Minibinder mutations against a phage tail assembly protein

The binder covered a mixed surface on a phage tail assembly protein from Chromobacteriaceae, made up of an exposed loop and the helices and strands around it. Nothing here was measured at the bench: all structures and binding effects were computed predictions.

Target sequence, possibly a single domain of the protein: MSTKVIPLAFGLKIGADVHKEIEIRQALLGDMMDAENEASVTDPVTYRAALLTQITVRVGTFTGPLTVKMLRGLNPKDWRAISTAMQELENEGEDEQDSASAF

Starting design, an 80-residue minibinder: MREAARELFEKIMGMSEEEKRRIYEILLELLRAYGYAEEDLAIMLYEKREEVAKILGLPGYEPNDVSLALYRFFKRYKRQ

Modelled complex:
Amino acid sequence: MSTKVIPLAFGLKIGADVHKEIEIRQALLGDMMDAENEASVTDPVTYRAALLTQITVRVGTFTGPLTVKMLRGLNPKDWRAISTAMQELENEGEDEQDSASAF
Amino acid sequence: MREAARELFEKIMGMSEEEKRRIYEILLELLRAYGYAEEDLAIMLYEKREEVAKILGLPGYEPNDVSLALYRFFKRYKRQ
């Protein structure tokens, strides 16, 4: 299963520790369904945060339950980096780089 | 969620209502006993994962899987 490790410029605080990277995997339909049980799709930022909690492998050394509440403190720059990585994993299998170089 | 944690969660959800209620009440008691607010359940379950796994009698599962399964169980059961 494909994963991405995202460096966090400001980090994510969990308990007393601040972590500077997060590892995520590709979302499956079950993860999306579980995220919908946590947050309404009419709240898209909250829904994407809930989806992130379902697909996170670890936050630094933390392998316990990641929650939307923990994510509320994310700096927007880190959130954008994470969101971009989520989108890239959703698009995995696309040949966009090769298409861009095919004149 | 790791496959083992999902398996445990489904096992707990398949238990009788009496046993599920007992697990839920034990989790509330542990929050109080360890001095955590309910909103910090995920942190408690991770920090105390070895002890919680023993208290709930869930042998054969990794403590991290127990933490994930119990967190999901608590959230689902509370919504009922």
């Amino acid at each position: 299963m494909s994963t991405k490790v995202i460096p966090l410029a400001f980090g994510l605080k969990i308990g007393a520790d601040v972590h500077k990277e997060i590892e995520i995997r590709q979302a499956l339909l079950g993860d999306m369904m579980d995220a919908e049980n946590e947050a309404s799709v009419t709240d898209p930022v909250t829904y994407r945060a809930a989806l992130l909690t379902q697909i996170t492998v670890r936050v630094g050394t933390f392998t316990g339950p990641l929650t939307v509440k923990m994510l509320r403190g994310l700096n927007p720059k880190d959130w954008r980096a994470i969101s971009t990585a989520m989108q890239e994993l959703e698009n995995e299998g696309e040949d966009e780089q090769d298409s861009a170089s095919a004149f | 969620m790791r496959e083992a944690a999902r398996e445990l969660f489904e096992k707990i959800m398949g238990m009788s209502e009496e046993e599920k209620r007992r697990i839920y009440e034990i989790l509330l008691e542990l929050l109080r006993a360890y001095g955590y607010a309910e909103e910090d359940l995920a942190i408690m379950l991770y920090e105390k994962r070895e002890e919680v796994a023993k208290i709930l009698g869930l042998p054969g599962y990794e403590p991290n899987d127990v933490s994930l399964a119990l967190y999901r169980f608590f959230k689902r059961y509370k919504r009922q």

In the starting model, binder helices 3 and 4 lay against the target loop that included F62, T63, G64, P65 and T67. Around this patch, binder E39 paired with target K69, and binder R6 and R72 paired with target D34. Each step was compared with the working design, the best one found up to that point. Mutated positions always refer to the binder.

Step 1. For E to T at position 39, the predicted effect on binding was unfavorable. E39, in a binder loop, had formed a salt bridge with target K69, whereas threonine made only a hydrogen bond to it. Binder D40 picked up a salt bridge to K69 and binder R76 one to target D34, while binder R72 stopped packing on D34. The new pairs apparently did not make up for the lost charge at 39.

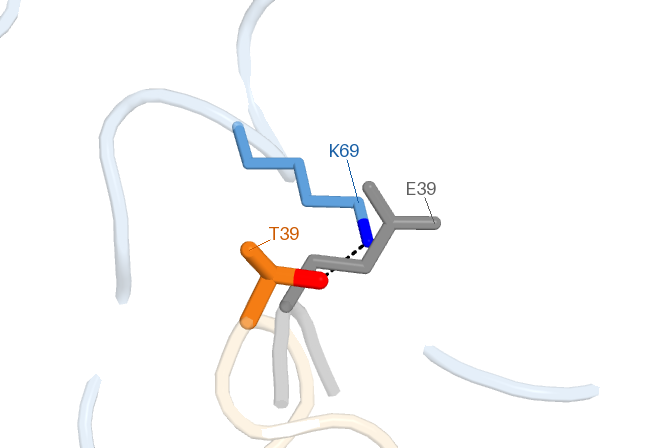
E to T at position 39 beside target K69, with the old side chain gray, the new one orange and the target blue. Each close-up shows one of several predicted models, with close polar atoms joined by dashes; the text goes by what most predictions agree on, which may be fewer bonds.

Step 2. Changing E to W at position 39 brought a predicted loss in complex formation. Tryptophan rested against target K69 in place of the salt bridge, and binder R72 again stopped packing on target D34. Neither a small polar residue nor a large aromatic one had matched glutamate, which suggested that the lysine was best met with a negative charge.

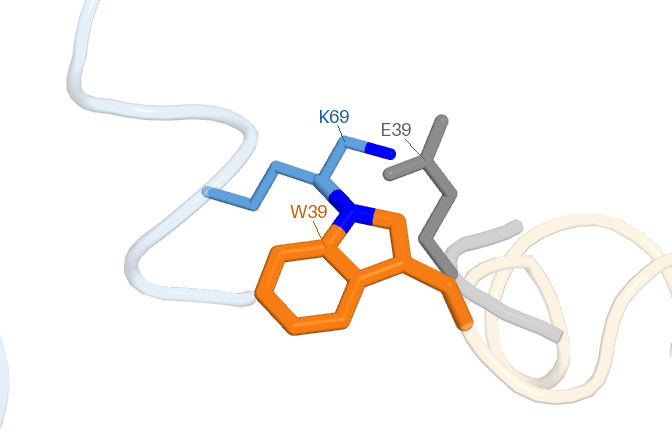
E to W at position 39, shown with target K69.

Step 3. N to A at position 64, together with K to R at position 75, was computed to favor binding and gave a new working design. Both sites were in helix 4. Alanine gave up the asparagine's hydrogen bond to target T63 and only grazed that residue. R75 formed a salt bridge with target E38, which the lysine had hardly reached. Binder R2 also gained a hydrogen bond to the T63 backbone, and binder D40 a salt bridge to target K69. Arginine's broad charged tip may have suited E38, and alanine may have left room for R2, but the credit could not be divided.

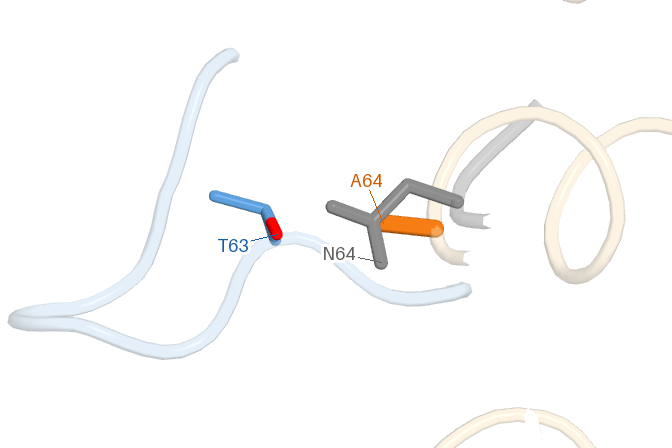
N to A at position 64, shown with target T63.

Step 4. With L to F at position 68, predicted affinity worsened sharply. Both side chains packed from helix 4 onto target G64 and P65, but with phenylalanine the hydrogen bond from binder R2 to target T63 disappeared. The larger, rigid ring may have fitted this stretch of loop poorly and shifted the neighboring contacts.

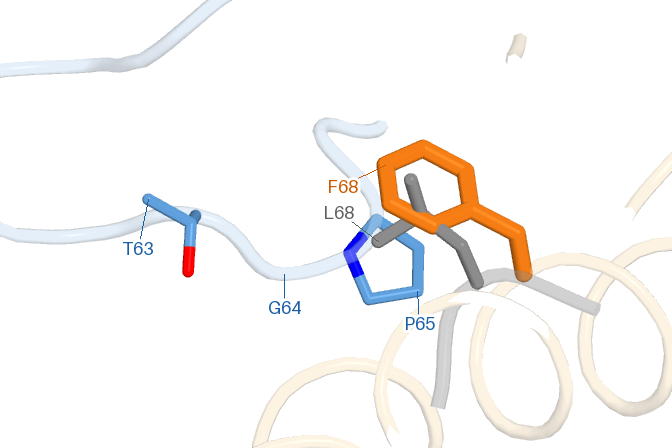
L to F at position 68, with target T63, G64 and P65.

Step 5. The modelled verdict on R to P at position 76 was unfavorable. The arginine's salt bridge to target D34 was lost, and proline made no lasting contact. Elsewhere in helix 4, S67 came off target P65, and R79 lost its links to the target's N37 backbone and E38. Proline lacks the backbone NH that a helix needs, so local distortion probably added to the cost of removing the charge.

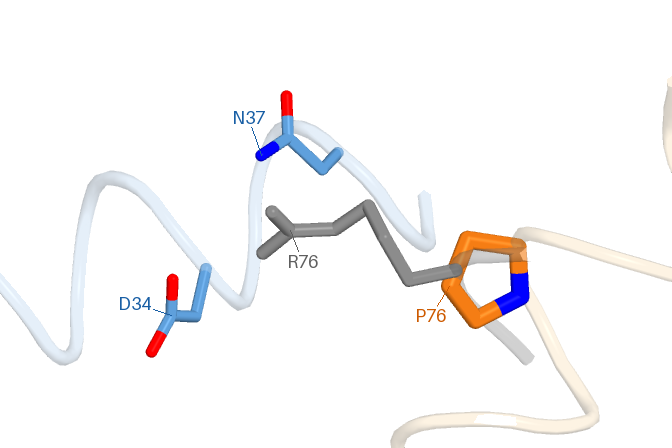
R to P at position 76, with target D34 and N37.

Step 6. Y to W at position 46 produced a predicted gain in binding and was carried forward. Like tyrosine, tryptophan packed from helix 3 onto target F62, T63 and G64. Its larger ring system plausibly covered them more fully, especially at the glycine, where the backbone is open to a flat side chain. The gain came even though binder I43 left target M70 and binder S67 left target P65.

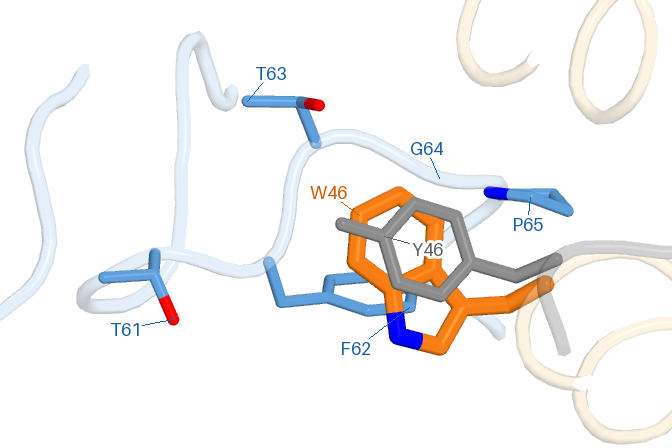
Y to W at position 46, against target T61, F62, T63, G64 and P65.

Step 7. L to D at position 8 was unfavorable for computed binding. Neither residue at this helix 1 site kept in touch with the target. Binder I43 moved from target G15 onto I14 and M70, which did not obviously explain the result. Aspartate is a poor helix former and cannot replace leucine's hydrophobic packing, so the cost may have arisen within the binder.

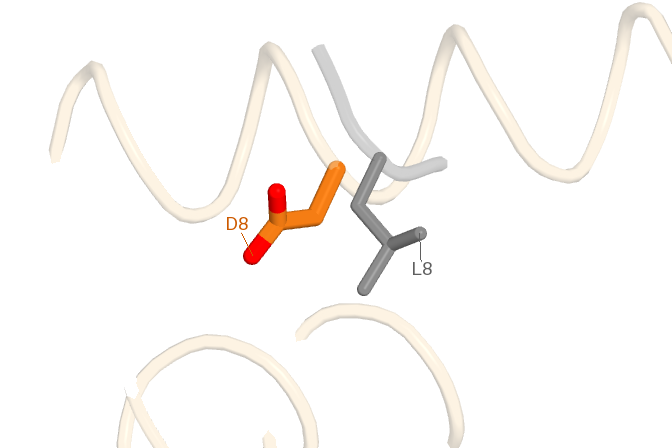
L to D at position 8, with no target residue near enough to be drawn.

Step 8. After R to N at position 75, expected affinity fell. The salt bridge from helix 4 to target E38 was gone, and the short, neutral asparagine found no stable partner. No other contact changed, which supported the value of a long, positive side chain here, although it did not settle how much arginine had added over lysine in step 3.

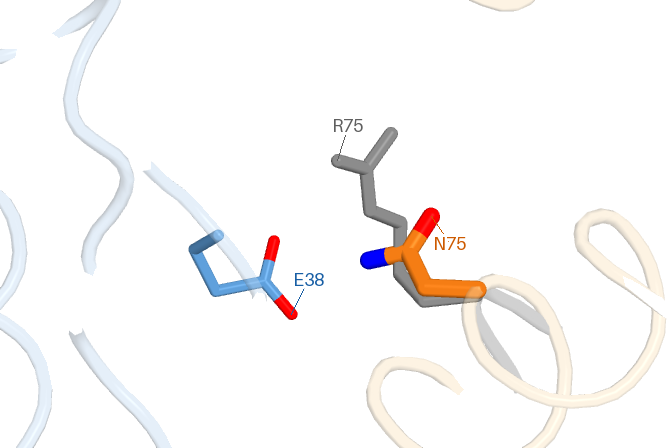
R to N at position 75, shown with target E38.

Step 9. For R to K at position 2, the binding prediction was unfavorable. R2, in the N-terminal loop, had donated a hydrogen bond to the backbone of target T63. Lysine held no consistent contact, and a new salt bridge from binder R6 to target D34 did not compensate. Since the charge was unchanged, arginine's reach and hydrogen-bonding geometry seemed to be what mattered.

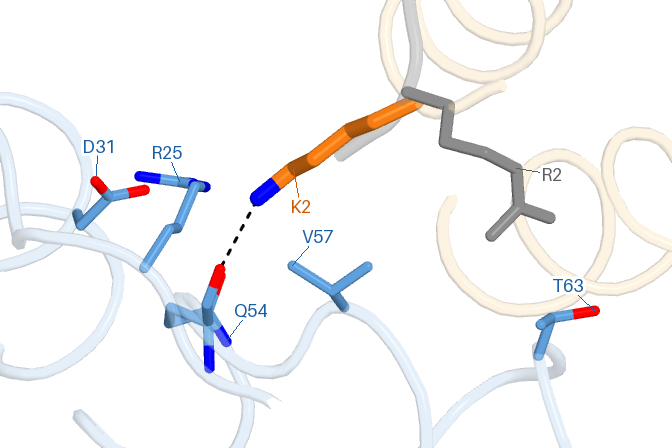
R to K at position 2, among target R25, D31, Q54, V57 and T63.

Step 10. Changing L to E at position 68 meant a loss in modelled binding. Glutamate still packed on target P65 but no longer on G64. The design fell behind despite new contacts from binder M1 to the target's Q54 backbone, binder R6 to target D34, and binder I43 to target I14. A carboxylate was probably costly to bury against this uncharged loop. Taken with step 4, the site appeared to prefer a medium-sized aliphatic residue.

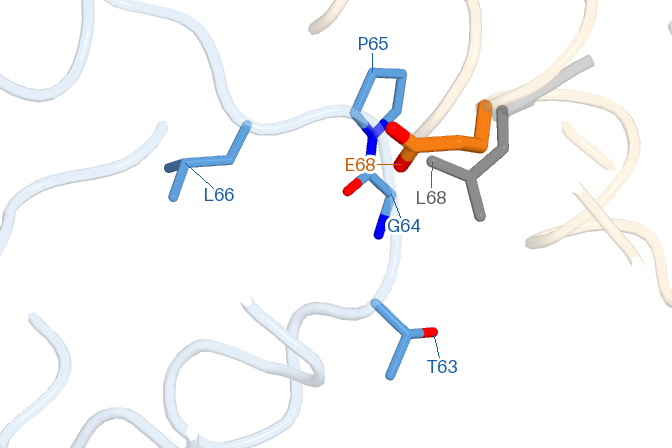
L to E at position 68, with target T63, G64, P65 and L66.

Step 11. I to E at position 43 was predicted to weaken binding. Isoleucine had packed from helix 3 on target G15, while glutamate lay against M70 instead. Binder R2 and W46 both lost their hold on target T63, and binder R72 lost its salt bridge to target D34. Placing a charge on this largely nonpolar patch seemed to unsettle the wider interface.

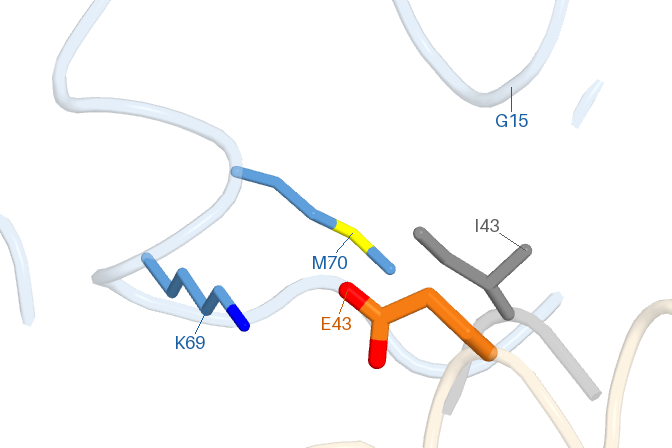
I to E at position 43, with target G15, K69 and M70.

Step 12. With I to E at position 43 and A to D at position 64 combined, predicted affinity worsened. E43 left target G15 and made no regular contact, while D64 hydrogen-bonded to target T63. Binder R2 lost its bond to T63, and binder E39 its salt bridge to target K69. Binder R72 traded target D34 for the T53 backbone, and binder R76 took over D34. E43 had already been unfavorable alone, so the result showed only that D64 did not rescue it.

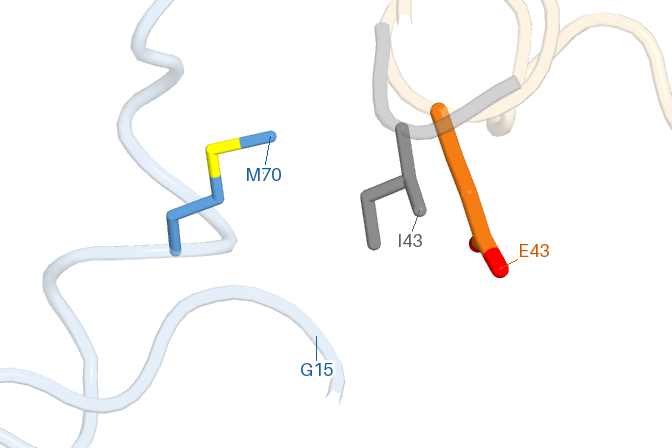
I to E at position 43, drawn with target G15 and M70.

Step 13. The computed verdict on I to L at position 43 was favorable, and this variant became the working design. Leucine packed on target G15 as isoleucine had, so the contacts did not explain the improvement. It kept the site nonpolar, and its different branching or stronger preference for helices may have helped.

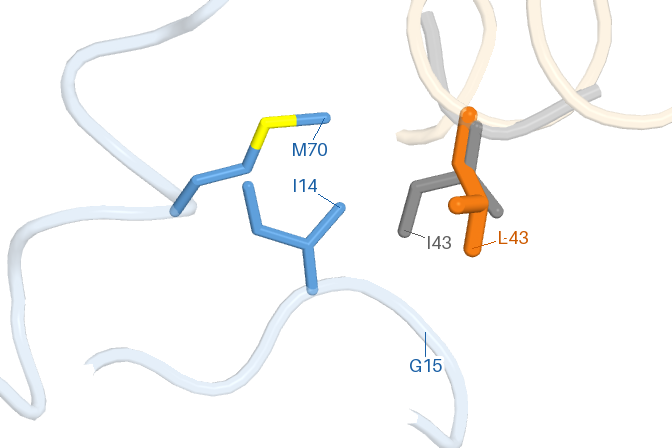
I to L at position 43, with target I14, G15 and M70.

Step 14. A to V at position 42, paired with W to I at position 46, caused a large predicted loss in complex formation. A42 had sat on target P65 and W46 on F62, T63 and G64, but the variant could not be placed reliably on the target. Valine may have crowded the proline, isoleucine lacked the broad ring, and both are beta-branched residues that could have strained helix 3. Their separate effects remained unknown.

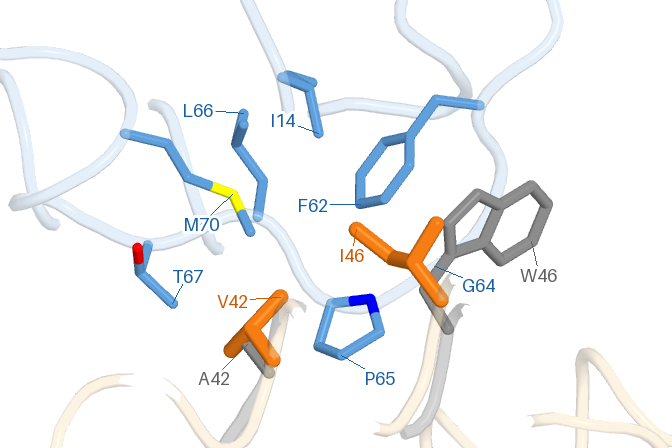
W to I at position 46 and A to V at position 42, laid onto the earlier design's pose beside target I14, F62, G64, P65, L66, T67 and M70.

Step 15. G to S at position 57 was strongly unfavorable for modelled binding. Neither residue at this binder loop position had a persistent target contact, yet binder R2 lost its hydrogen bond to target T63. That alone hardly accounted for so large a drop. Glycine can adopt backbone angles that are difficult for other residues, and the loop may have needed them to hold the fold.

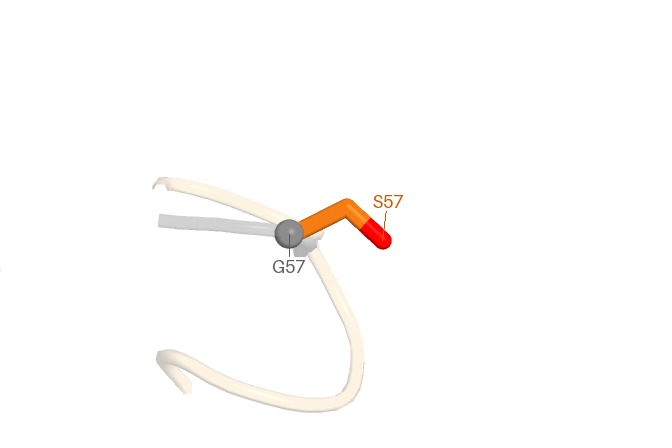
G to S at position 57, with no target residue close enough to appear.

Step 16. With E to D at position 39, predicted affinity was roughly maintained, and the working design kept glutamate. Aspartate preserved both the packing and the salt bridge with target K69. Alongside steps 1 and 2, this suggested that negative charge mattered more than side-chain length here.

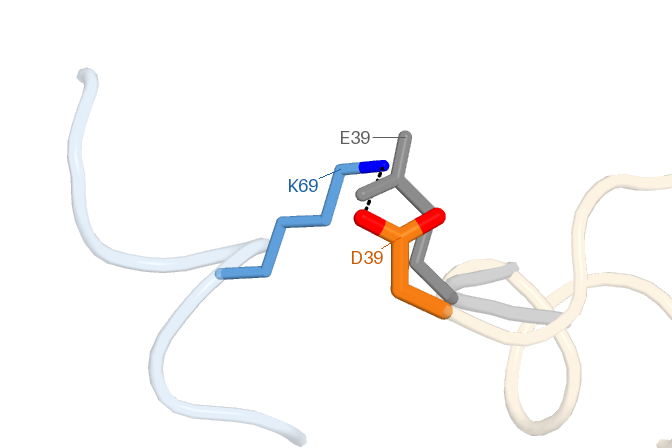
E to D at position 39, shown with target K69.

Step 17. For A to N at position 64 with R to A at position 79, the binding prediction was much worse. N64 regained its hydrogen bond to target T63, while binder R2 lost its bond to the T63 backbone. Alanine at 79, in helix 4, gave up the arginine's light contact with target N37 and E38. A polar residue at 64 may have competed with R2, consistent with step 3, but the mutation at 79 could also have contributed.

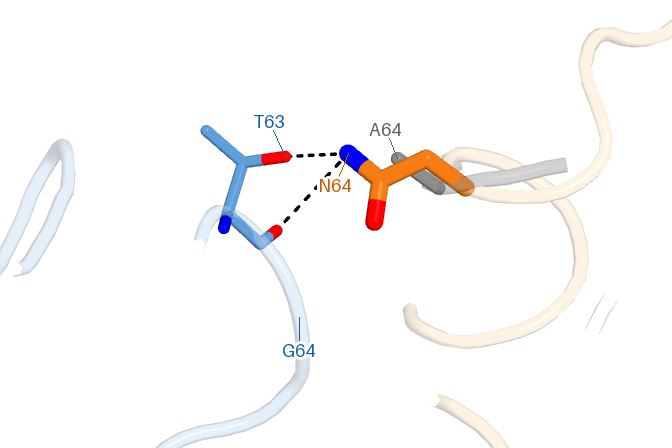
A to N at position 64, with target T63 and G64.

Step 18. Changing S to V at position 67 and R to H at position 79 gave a loss in computed binding. In helix 4, S67 had brushed target G64 and P65, and valine brushed only P65. Histidine did not keep the arginine's loose contact with target N37 and E38. These small contact changes explained little, and either mutation could have been responsible.

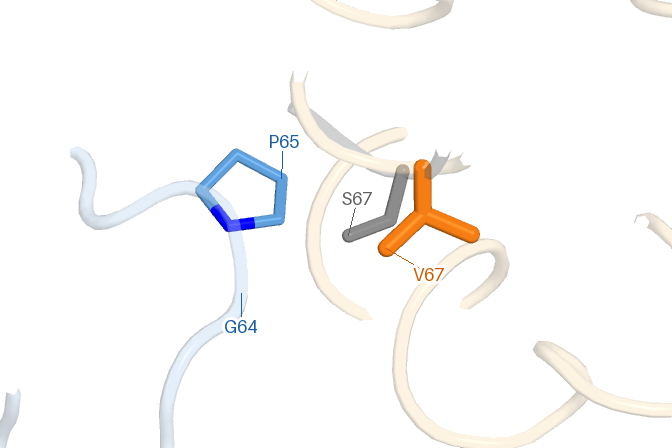
S to V at position 67, with target G64 and P65.

Step 19. R to M at position 2, along with S to G at position 67, was predicted to be very unfavorable. The model gave no dependable binding arrangement, so new contacts could not be assigned. Methionine could not donate the hydrogen bond that R2 had made to target T63, and glycine may have loosened helix 4 where serine had skimmed target G64 and P65. The two effects were not separated.

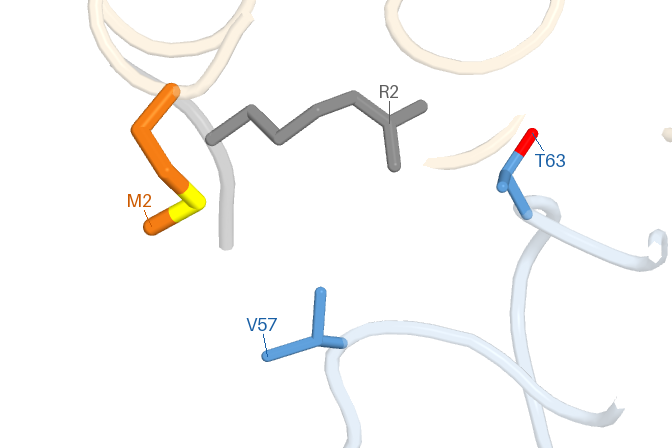
R to M at position 2, laid onto the earlier design's pose near target V57 and T63.

The best design overall came from step 13. It carried I to L at position 43, Y to W at position 46, N to A at position 64 and K to R at position 75. Its predicted binding was far better than that of the starting design, and its interface was modelled with confidence.

Final design: MREAARELFEKIMGMSEEEKRRIYEILLELLRAYGYAEEDLALMLWEKREEVAKILGLPGYEPADVSLALYRFFRRYKRQ

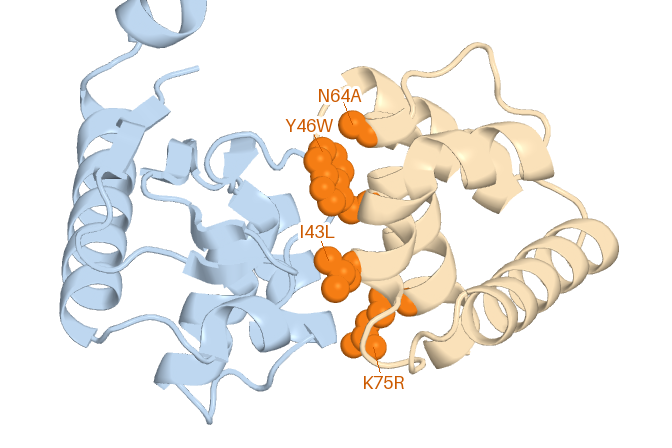
The whole final complex, with the target pale blue, the binder pale orange and the side chains that differ from the start as orange spheres.

The predictions favored close, nonpolar packing on the target loop from F62 to T67. This meant a broad aromatic residue at binder position 46, with tryptophan the best tried, and leucine at 68 over G64 and P65. Binder A42 and Y71 completed the cover of P65, though neither was tested alone. Leucine was preferred at binder position 43, against target G15.

Around that core, the predictions favored an acidic residue at binder position 39 for target K69, supported by binder D40. They also favored arginine at 75 for target E38 and at 2 for the target's T63 backbone, with alanine at 64 possibly leaving R2 room. Binder R72, never mutated, linked target D34 and Q54. The changes to avoid, by these predictions, were acidic residues at 43 or 68, a bulky ring at 68, loss of charge at 39 or 75, lysine at 2 and proline at 76. Binder L8 and G57 were also best left alone, probably because they supported the fold that presented this interface.